The starting design is an 86-residue helical minibinder that rests its first two helices against a peptidase A2 domain-containing protein from Acidobacteriota. All structures and binding effects described here are computed, and none has been measured.

Target sequence: MRKRFDYRKIPDYTKPSKSWVKRPLLQVTLFNGAKHQVVISLVDSGADVFLFHSSIADRLGIDMKSEKPVSIDGIASGQPIEAYFHTVQLQVQDFPDKIEIQVGFTESDGVDGLLGQVGFFENYKITFERYRGCFWVEDRLS

Starting binder sequence: SLIMKKLKDYRQKFENIREDAAIVIKEAKEDPASHNNALAQIFRRERHAKKLLREMEEIGDPVFAELMKEIRKLLKELAKADALFQ

Modelled complex:
Amino acid sequence: MRKRFDYRKIPDYTKPSKSWVKRPLLQVTLFNGAKHQVVISLVDSGADVFLFHSSIADRLGIDMKSEKPVSIDGIASGQPIEAYFHTVQLQVQDFPDKIEIQVGFTESDGVDGLLGQVGFFENYKITFERYRGCFWVEDRLS
Amino acid sequence: SLIMKKLKDYRQKFENIREDAAIVIKEAKEDPASHNNALAQIFRRERHAKKLLREMEEIGDPVFAELMKEIRKLLKELAKADALFQ
Repeated sequence: MRKRFDYRKIPDYTKPSKSWVKRPLLQVTLFNGAKHQVVISLVDSGADVFLFHSSIADRLGIDMKSEKPVSIDGIASGQPIEAYFHTVQLQVQDFPDKIEIQVGFTESDGVDGLLGQVGFFENYKITFERYRGCFWVEDRLS
Repeated sequence: SLIMKKLKDYRQKFENIREDAAIVIKEAKEDPASHNNALAQIFRRERHAKKLLREMEEIGDPVFAELMKEIRKLLKELAKADALFQ
């Protein structure tokens, strides 16, 4: 299965003015048993891992700090962040399958959601057509 | 003053969140196929609105009281919309 997604704007509410840069944003649903949360995430080939804000762990009923913290460098502005890794299921918008993944949760307010090399790019073929304002997601089962 | 500048900045951030939330909710009510997008957008806006409240609570200046009340009202509206679009 192969799906087209548009590049989208996402406002930066940490500033009075809005950011207008379009990015390859993908809606995913995270699951922990019967609990779920739909999130907007950046398709980021420069990220090593899945990374989400700790508020998502709260929505999923995950005790974030039950795991050991890991320091992660190279996210956005170069300040290291602390993340706690947990197993969840992920479903990409308009795709039928759920995949089991390891995701890092962080209290850093600068993180909206990252879909990184380990887990995401291992399971999906991604084609970026920035000049056309779109990207493509293809599962391995097609 | 510094406090009045902070109030102006917080109000602008709040108004951006409220405006975007209203658009998302209106579009989702008109098109059921957009419910999952709306859930994601509502969740993100709830997170940022709660952050504004925490920052103003940490400062503790009474000048923020009316804006904080408006933000709590928005958070109630977002929670209702979240339940509606599930």

Helix 1 follows the target loop from Tyr13 to Lys18, and binder residues Asn16, Ile17, Asp20, Arg45 and His48 gather around the target's Tyr13. Helix 2 also crosses the target strand from Gln37 to Ile40, chiefly through Ala40 and Phe43. Farther along, its Arg44, Arg47, Lys51 and Arg54 form salt bridges with an acidic patch made by target Asp109 and Asp112. This is the initial working design, and each mutant is built on, and compared with, the best design up to that point.

Asn36Glu, in helix 2, is predicted to be deleterious. The original asparagine only grazes target Gln27 and Val38, and the mutant cannot be placed reliably on the target, so the contacts do not explain the loss. Asn36 stays.

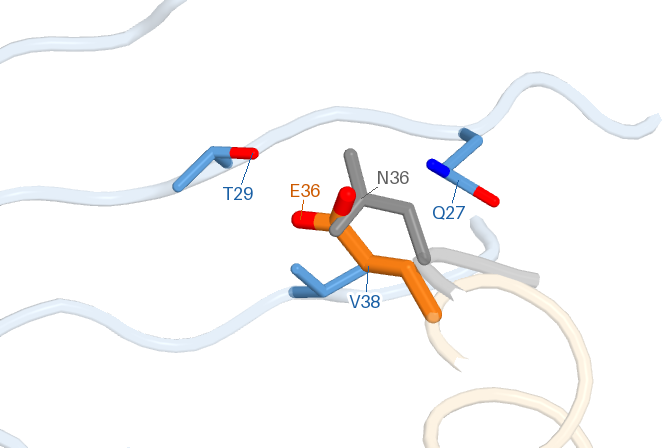
Asn36Glu beside target Gln27, Thr29 and Val38, with the old side chain in gray, the new one in orange and target residues in blue. The close-ups each come from a single predicted structure, whose polar contacts are dashed; the discussion ignores those that don't recur across predictions.

For Arg45Trp, also in helix 2, the predicted effect is strongly positive. Both side chains lie against target Tyr13 and hydrogen-bond to it. The broad, rigid indole probably covers the tyrosine ring better than a flexible arginine, and without burying a charge. Although binder Phe43 loses contact with target Val39, and binder Arg47 its hydrogen bond to the backbone of target Val111, Trp45 enters the working design.

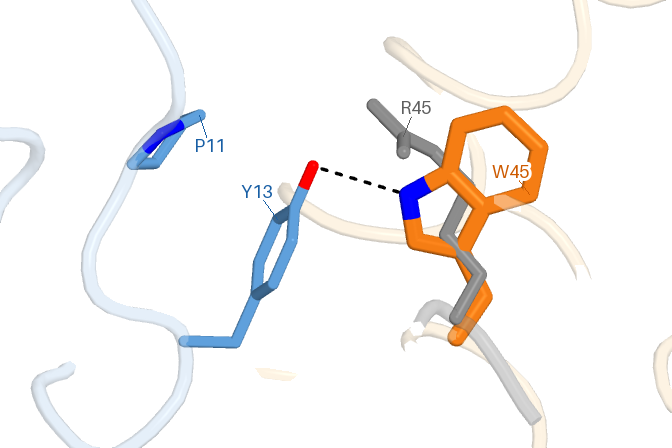
Arg45Trp with target Pro11 and Tyr13.

Asn36Thr/Arg47Lys is predicted to be strongly deleterious. In the working design, Arg47 on helix 2 rests against target His53, hydrogen-bonds to it and pairs with target Asp112. The mutant yields no trustworthy arrangement of the complex, so the fate of these contacts is unknown and the blame cannot be divided. Neither mutation is kept.

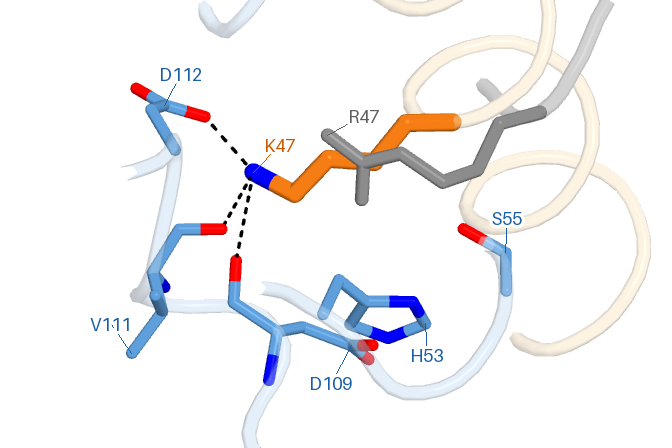
Arg47Lys among target His53, Asp109, Val111 and Asp112.

Gln12Met/Asn37Ile has a strongly negative predicted effect and is discarded. Gln12 on helix 1 ordinarily touches target Pro16, while Asn37 on helix 2 hydrogen-bonds to target Arg8. An isoleucine side chain cannot make that bond, which may contribute, but the mutant's position on the target is too uncertain to tell.

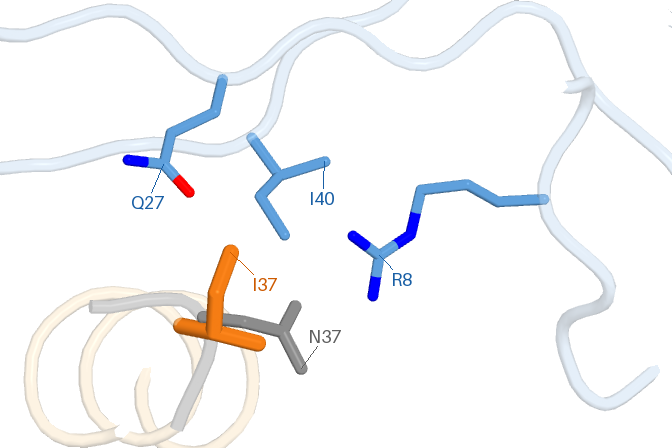
Asn37Ile near target Arg8, Gln27 and Ile40.

Asp9Ser is predicted to be neutral. In the working design this helix 1 residue only brushes target Pro16, and serine does the same. The negative charge appears to matter little at this edge of the interface, and Asp9 is retained.

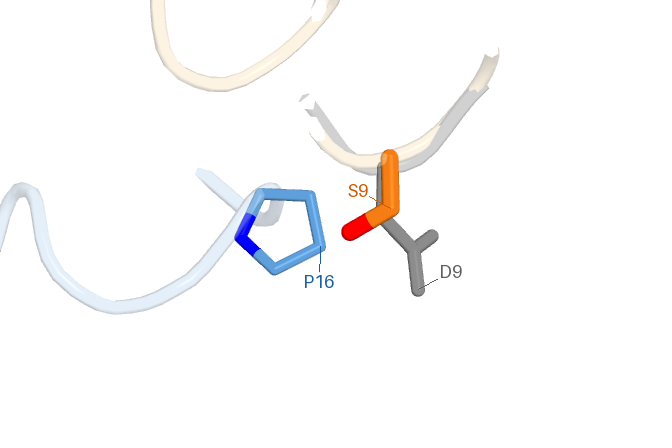
Asp9Ser next to target Pro16.

With Lys29Leu, predicted binding is essentially unchanged. Neither side chain at this helix 1 position makes a lasting contact with the target, which presumably explains the indifference to an exchange of charge for hydrocarbon. The working design keeps Lys29.

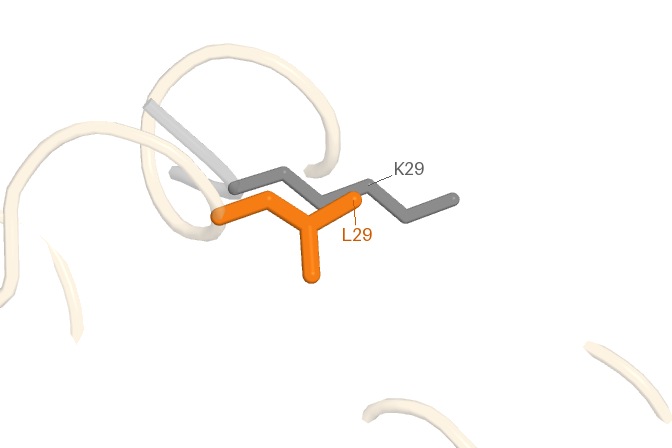
Lys29Leu, with no target residue near enough to be drawn.

The double mutant Asn16Asp/Arg47Lys is predicted to be neutral and is not adopted. Binder Asn16 touches target Tyr13 and Lys18 and hydrogen-bonds to the backbone of Pro16. Aspartate keeps only the Tyr13 contact, and binder Gln12 and Lys13 lose packing against the same loop. Lys47 gives up the hydrogen bond to target His53 but still lies against it, preserves the salt bridge to Asp112 and bonds to the backbone of Asp109 and Val111. Binder Arg54 also gains a salt bridge to target Asp109.

Gains at the acidic patch may offset losses along the loop. Since Lys47 is tolerated here, Asn36Thr becomes the likelier cause of the earlier Asn36Thr/Arg47Lys result, although no mutant isolates it.

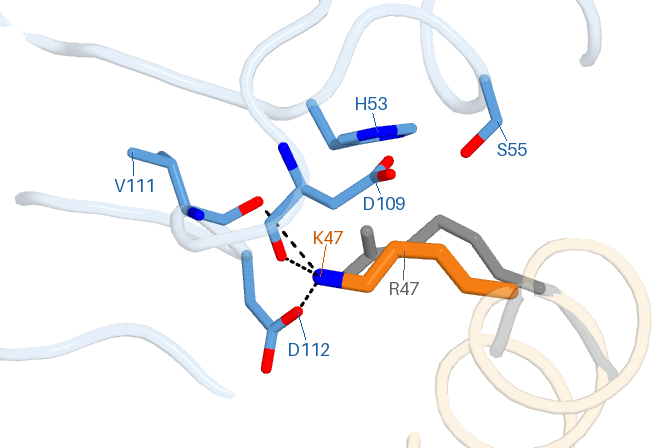
Arg47Lys with target His53, Ser55, Asp109, Val111 and Asp112.

The predicted effect of Asn37Ile/Arg44Lys is strongly negative, and the working design is unchanged. Arg44 on helix 2 links two parts of the target: it touches Ile10 and Tyr13 and bonds to the Pro11 backbone, while also pairing with Asp112. The mutant has no dependable placement, so it is unclear whether lysine can do the same. Ile37 has now appeared in two large predicted losses, which casts suspicion on removing the hydrogen bond to target Arg8, though each time a second mutation is present.

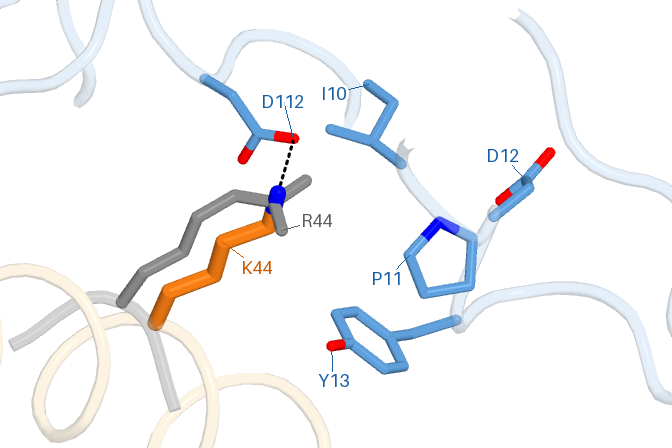
Arg44Lys among target Ile10, Pro11, Tyr13 and Asp112.

Lys13Thr makes no appreciable difference to predicted binding. The helix 1 lysine runs along target Thr14, Lys15 and Pro16 and hydrogen-bonds to the Thr14 backbone, whereas the shorter threonine settles against target Tyr13. Binder Asp20 stops packing against that tyrosine, and binder Lys51 loses its salt bridge to target Asp109. The contacts do not make clear why these losses cost so little. Lys13 remains.

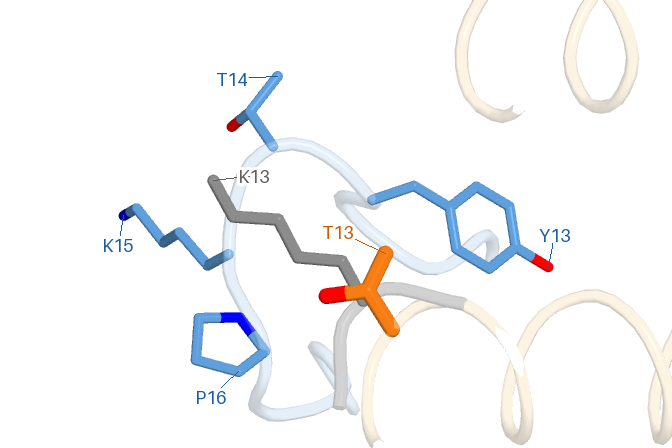
Lys13Thr beside target Tyr13, Thr14, Lys15 and Pro16.

Asn16Gln/Arg44Asn is predicted to be deleterious and is set aside. Glutamine, one methylene longer than Asn16, trades the contacts with target Tyr13, Pro16 and Lys18 for one with Pro11, and binder Gln12 and Lys13 also lose contacts with the loop. Asn44, short and uncharged, only skims target Ile40 and Asp112. New hydrogen bonds from binder Arg47 and His48, to the backbone of target Val111 and to Asp112 respectively, apparently fail to compensate. Either mutation could be responsible.

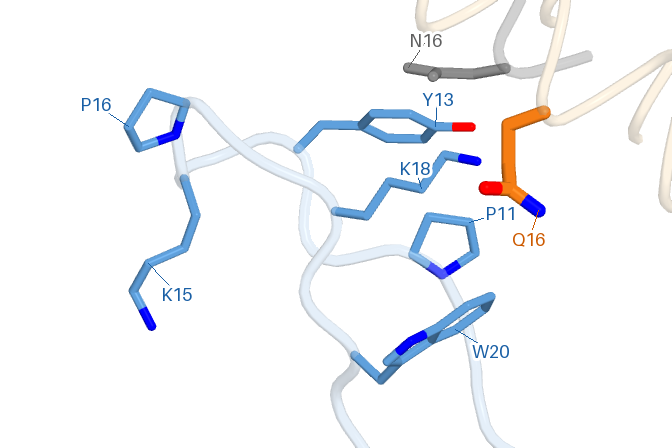
Asn16Gln near target Pro11, Tyr13, Pro16 and Lys18.

For Lys13Arg/Asn37Tyr, the predicted effect is positive. Arg13 keeps the lysine's packing along target Thr14 to Pro16, with its hydrogen bond now directed at the backbone of target Tyr13. Tyr37 preserves the hydrogen bond to target Arg8 and adds packing against Arg8, Gln27 and Ile40. Unlike isoleucine, tyrosine offers a polar group along with its nonpolar surface, a plausible source of the gain, although the two mutations cannot be separated. Both join the working design, despite the loss of the salt bridge between binder Asp20 and target Lys18.

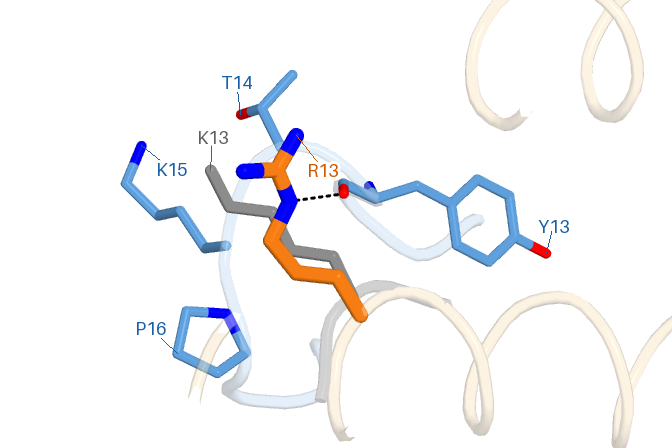
Lys13Arg along target Tyr13, Thr14, Lys15 and Pro16.

Asn16Arg/Ile17Met, at adjacent positions of helix 1, is predicted to be highly deleterious. Arg16 still touches target Tyr13 and Lys18, reaches Pro11, and replaces the hydrogen bond to the Pro16 backbone with bonds to the backbone of Lys15 and Ser17. Met17 lies against target Tyr13 as isoleucine does. These contacts do not account for so large a loss, though the cost of ordering two flexible side chains, or of placing a positive charge beside target Lys18, might contribute. Neither mutation is kept.

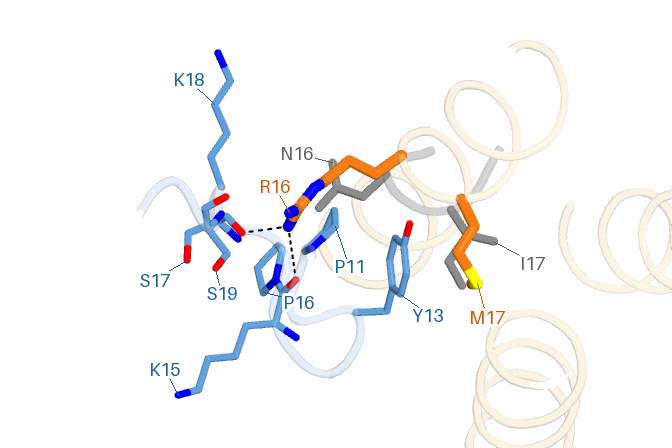
Asn16Arg/Ile17Met with target Pro11, Tyr13, Lys15, Pro16, Ser17 and Lys18.

Asn16Phe/His48Met has a strongly negative predicted effect. Both original residues flank target Tyr13, one from each interface helix, and the mutant's binding mode cannot be modelled with confidence. Phenylalanine is bulky and has no side-chain donor for the backbone of target Pro16, so it may fit the loop poorly, but losing the histidine ring could matter as well. Asn16 and His48 stay.

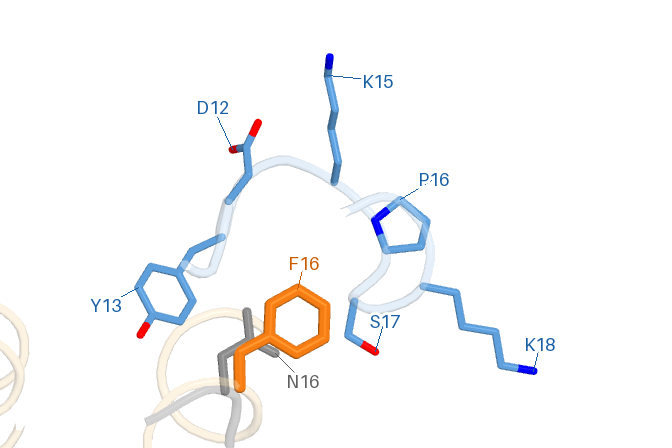
Asn16Phe beside target Tyr13, Lys15, Pro16 and Lys18.

Ile17Leu/Arg47Met is predicted to be deleterious and is dropped. Leucine maintains the contact with target Tyr13, although neighbouring binder Asn16 loses its own. Met47 rests on target His53 and Val111 but forfeits the arginine's hydrogen bond to His53 and its salt bridges, which by now involve both Asp109 and Asp112. Binder Lys51 also loses its pairing with Asp109. Poorer charge matching at the acidic patch is the likeliest explanation, though a contribution from Leu17 cannot be excluded.

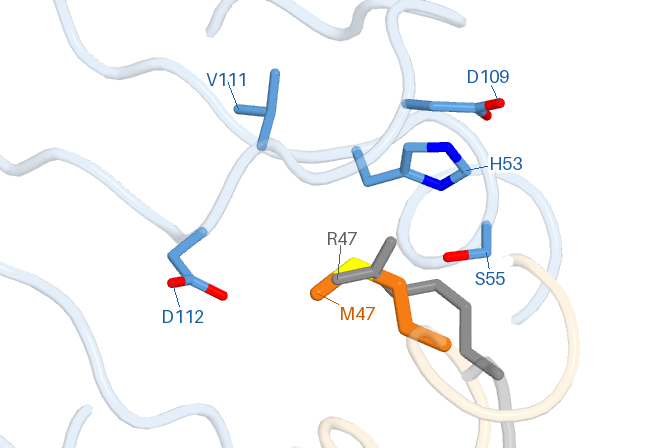
Arg47Met among target His53, Asp109, Val111 and Asp112.

The pair Gln41Met/Lys73Glu is predicted to be beneficial, and both mutations are carried forward. On helix 2, Gln41 touches target Ile40, whereas methionine turns to target Ile10, a natural partner for a nonpolar side chain. Binder Arg44 shifts too, leaving target Ile10 and the Pro11 backbone to hydrogen-bond to the backbone of Ile40, and binder Tyr37 loses contact with target Gln27. Position 73, on helix 3, makes no persistent target contact in either form. Met41 is thus the more obvious contributor, but the charge reversal could act indirectly.

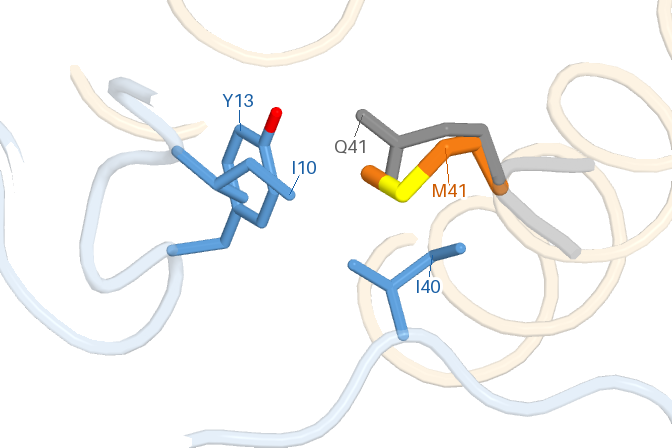
Gln41Met with target Ile10, Tyr13 and Ile40.

With Arg44Tyr, the predicted effect is negative. Tyrosine keeps the packing against target Tyr13 and Asp112 and adds Ile10, but the salt bridge to Asp112 becomes a hydrogen bond and the bond to the Ile40 backbone disappears. Nearby, binder Arg47 loses its hydrogen bond to target His53 and its salt bridge to Asp109. Gains elsewhere, including a salt bridge from binder Glu46 to target Arg59, do not make up the difference. Aromatic bulk seems a poor substitute for positive charge here, and Arg44 is retained.

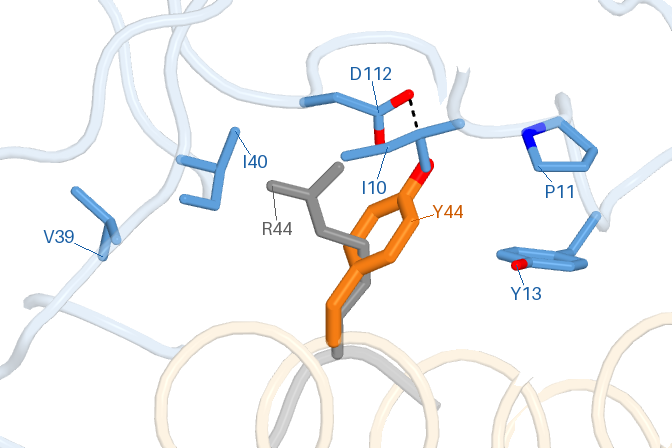
Arg44Tyr among target Ile10, Tyr13, Ile40 and Asp112.

Gln12Tyr is predicted to be deleterious. Either side chain lies against target Pro16, but with tyrosine, binder Arg13 and Asn16 lose their hydrogen bonds to the backbone of target Thr14 and Pro16, respectively. The larger ring may disturb the fit between helix 1 and the loop. The working design keeps Gln12.

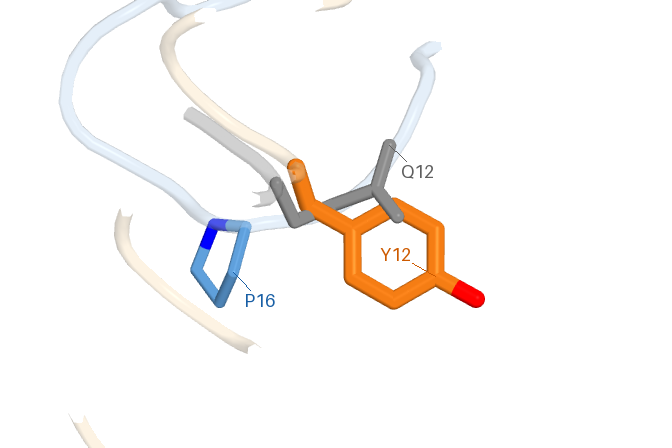
Gln12Tyr next to target Pro16.

Arg44Asn/Arg47Met has a negative predicted effect and is not adopted. Asn44 makes only glancing contact with target Ile10, Tyr13 and Asp112, and Met47 retains just the packing against His53. All the salt bridges and hydrogen bonds that the two arginines make to the target are gone. Binder Glu46 and Arg54 gain salt bridges to target Arg59 and Asp109, but these apparently cannot replace the paired charges at Asp112.

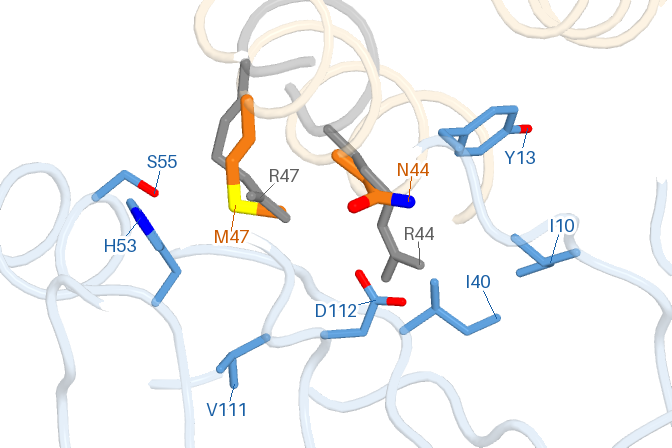
Arg44Asn/Arg47Met with target Ile10, Tyr13, Ile40, His53 and Asp112.

Arg13Phe is predicted to be strongly deleterious. In the working design, Arg13 hydrogen-bonds to the backbone of target Tyr13 and Thr14 and extends along Thr14, Lys15 and Pro16. Phenylalanine touches only Tyr13 and Thr14 and makes neither bond. Binder Asn16 and Arg47 also lose their hydrogen bonds to the target's Pro16 backbone and His53, and binder Arg44 its packing against Tyr13. Because threonine is tolerated in an earlier background without such backbone bonds, the rigid ring and the wider rearrangement may matter more than the missing bonds alone. Arg13 stays.

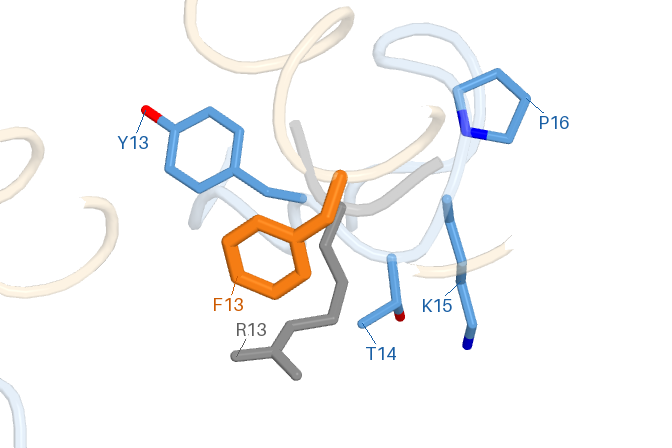
Arg13Phe beside target Tyr13, Thr14, Lys15 and Pro16.

The best design overall is Lys13Arg/Asn37Tyr/Gln41Met/Arg45Trp/Lys73Glu. It is predicted to bind far better than the starting design, and its interface is modelled with confidence.

Final binder sequence: SLIMKKLKDYRQRFENIREDAAIVIKEAKEDPASHNYALAMIFRWERHAKKLLREMEEIGDPVFAELMKEIRELLKELAKADALFQ

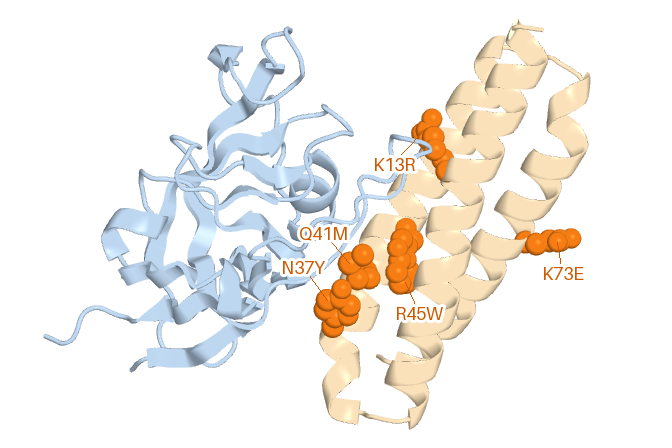
The whole final complex, with the target in pale blue, the binder in pale orange and the side chains that differ from the start as orange spheres.

The predictions favor a binder that surrounds target Tyr13 and meets the acidic patch with positive charge. Tryptophan at binder position 45 is the clearest single gain, with Asn16, Ile17, Asp20 and His48 completing the enclosure of the tyrosine. Arginines at 44 and 47, supported by Lys51, suit target Asp112 and Asp109, and lysine at 47 is tolerated in one pairing. On helix 1, Arg13 and the compact Asn16 supply hydrogen bonds to the backbone of the target loop. On helix 2, Ala40 and Phe43 cover the target strand but are untested, while a hydrogen-bonding aromatic at 37 and a nonpolar methionine at 41 are each favored as part of a double mutant.

The predictions argue against aromatic rings at binder positions 12, 13 and 44, against removing the positive charge at 44 or 47, and against glutamate at 36. On the weaker evidence of double mutants, they also disfavor threonine at 36, isoleucine at 37 and side chains larger than asparagine at 16.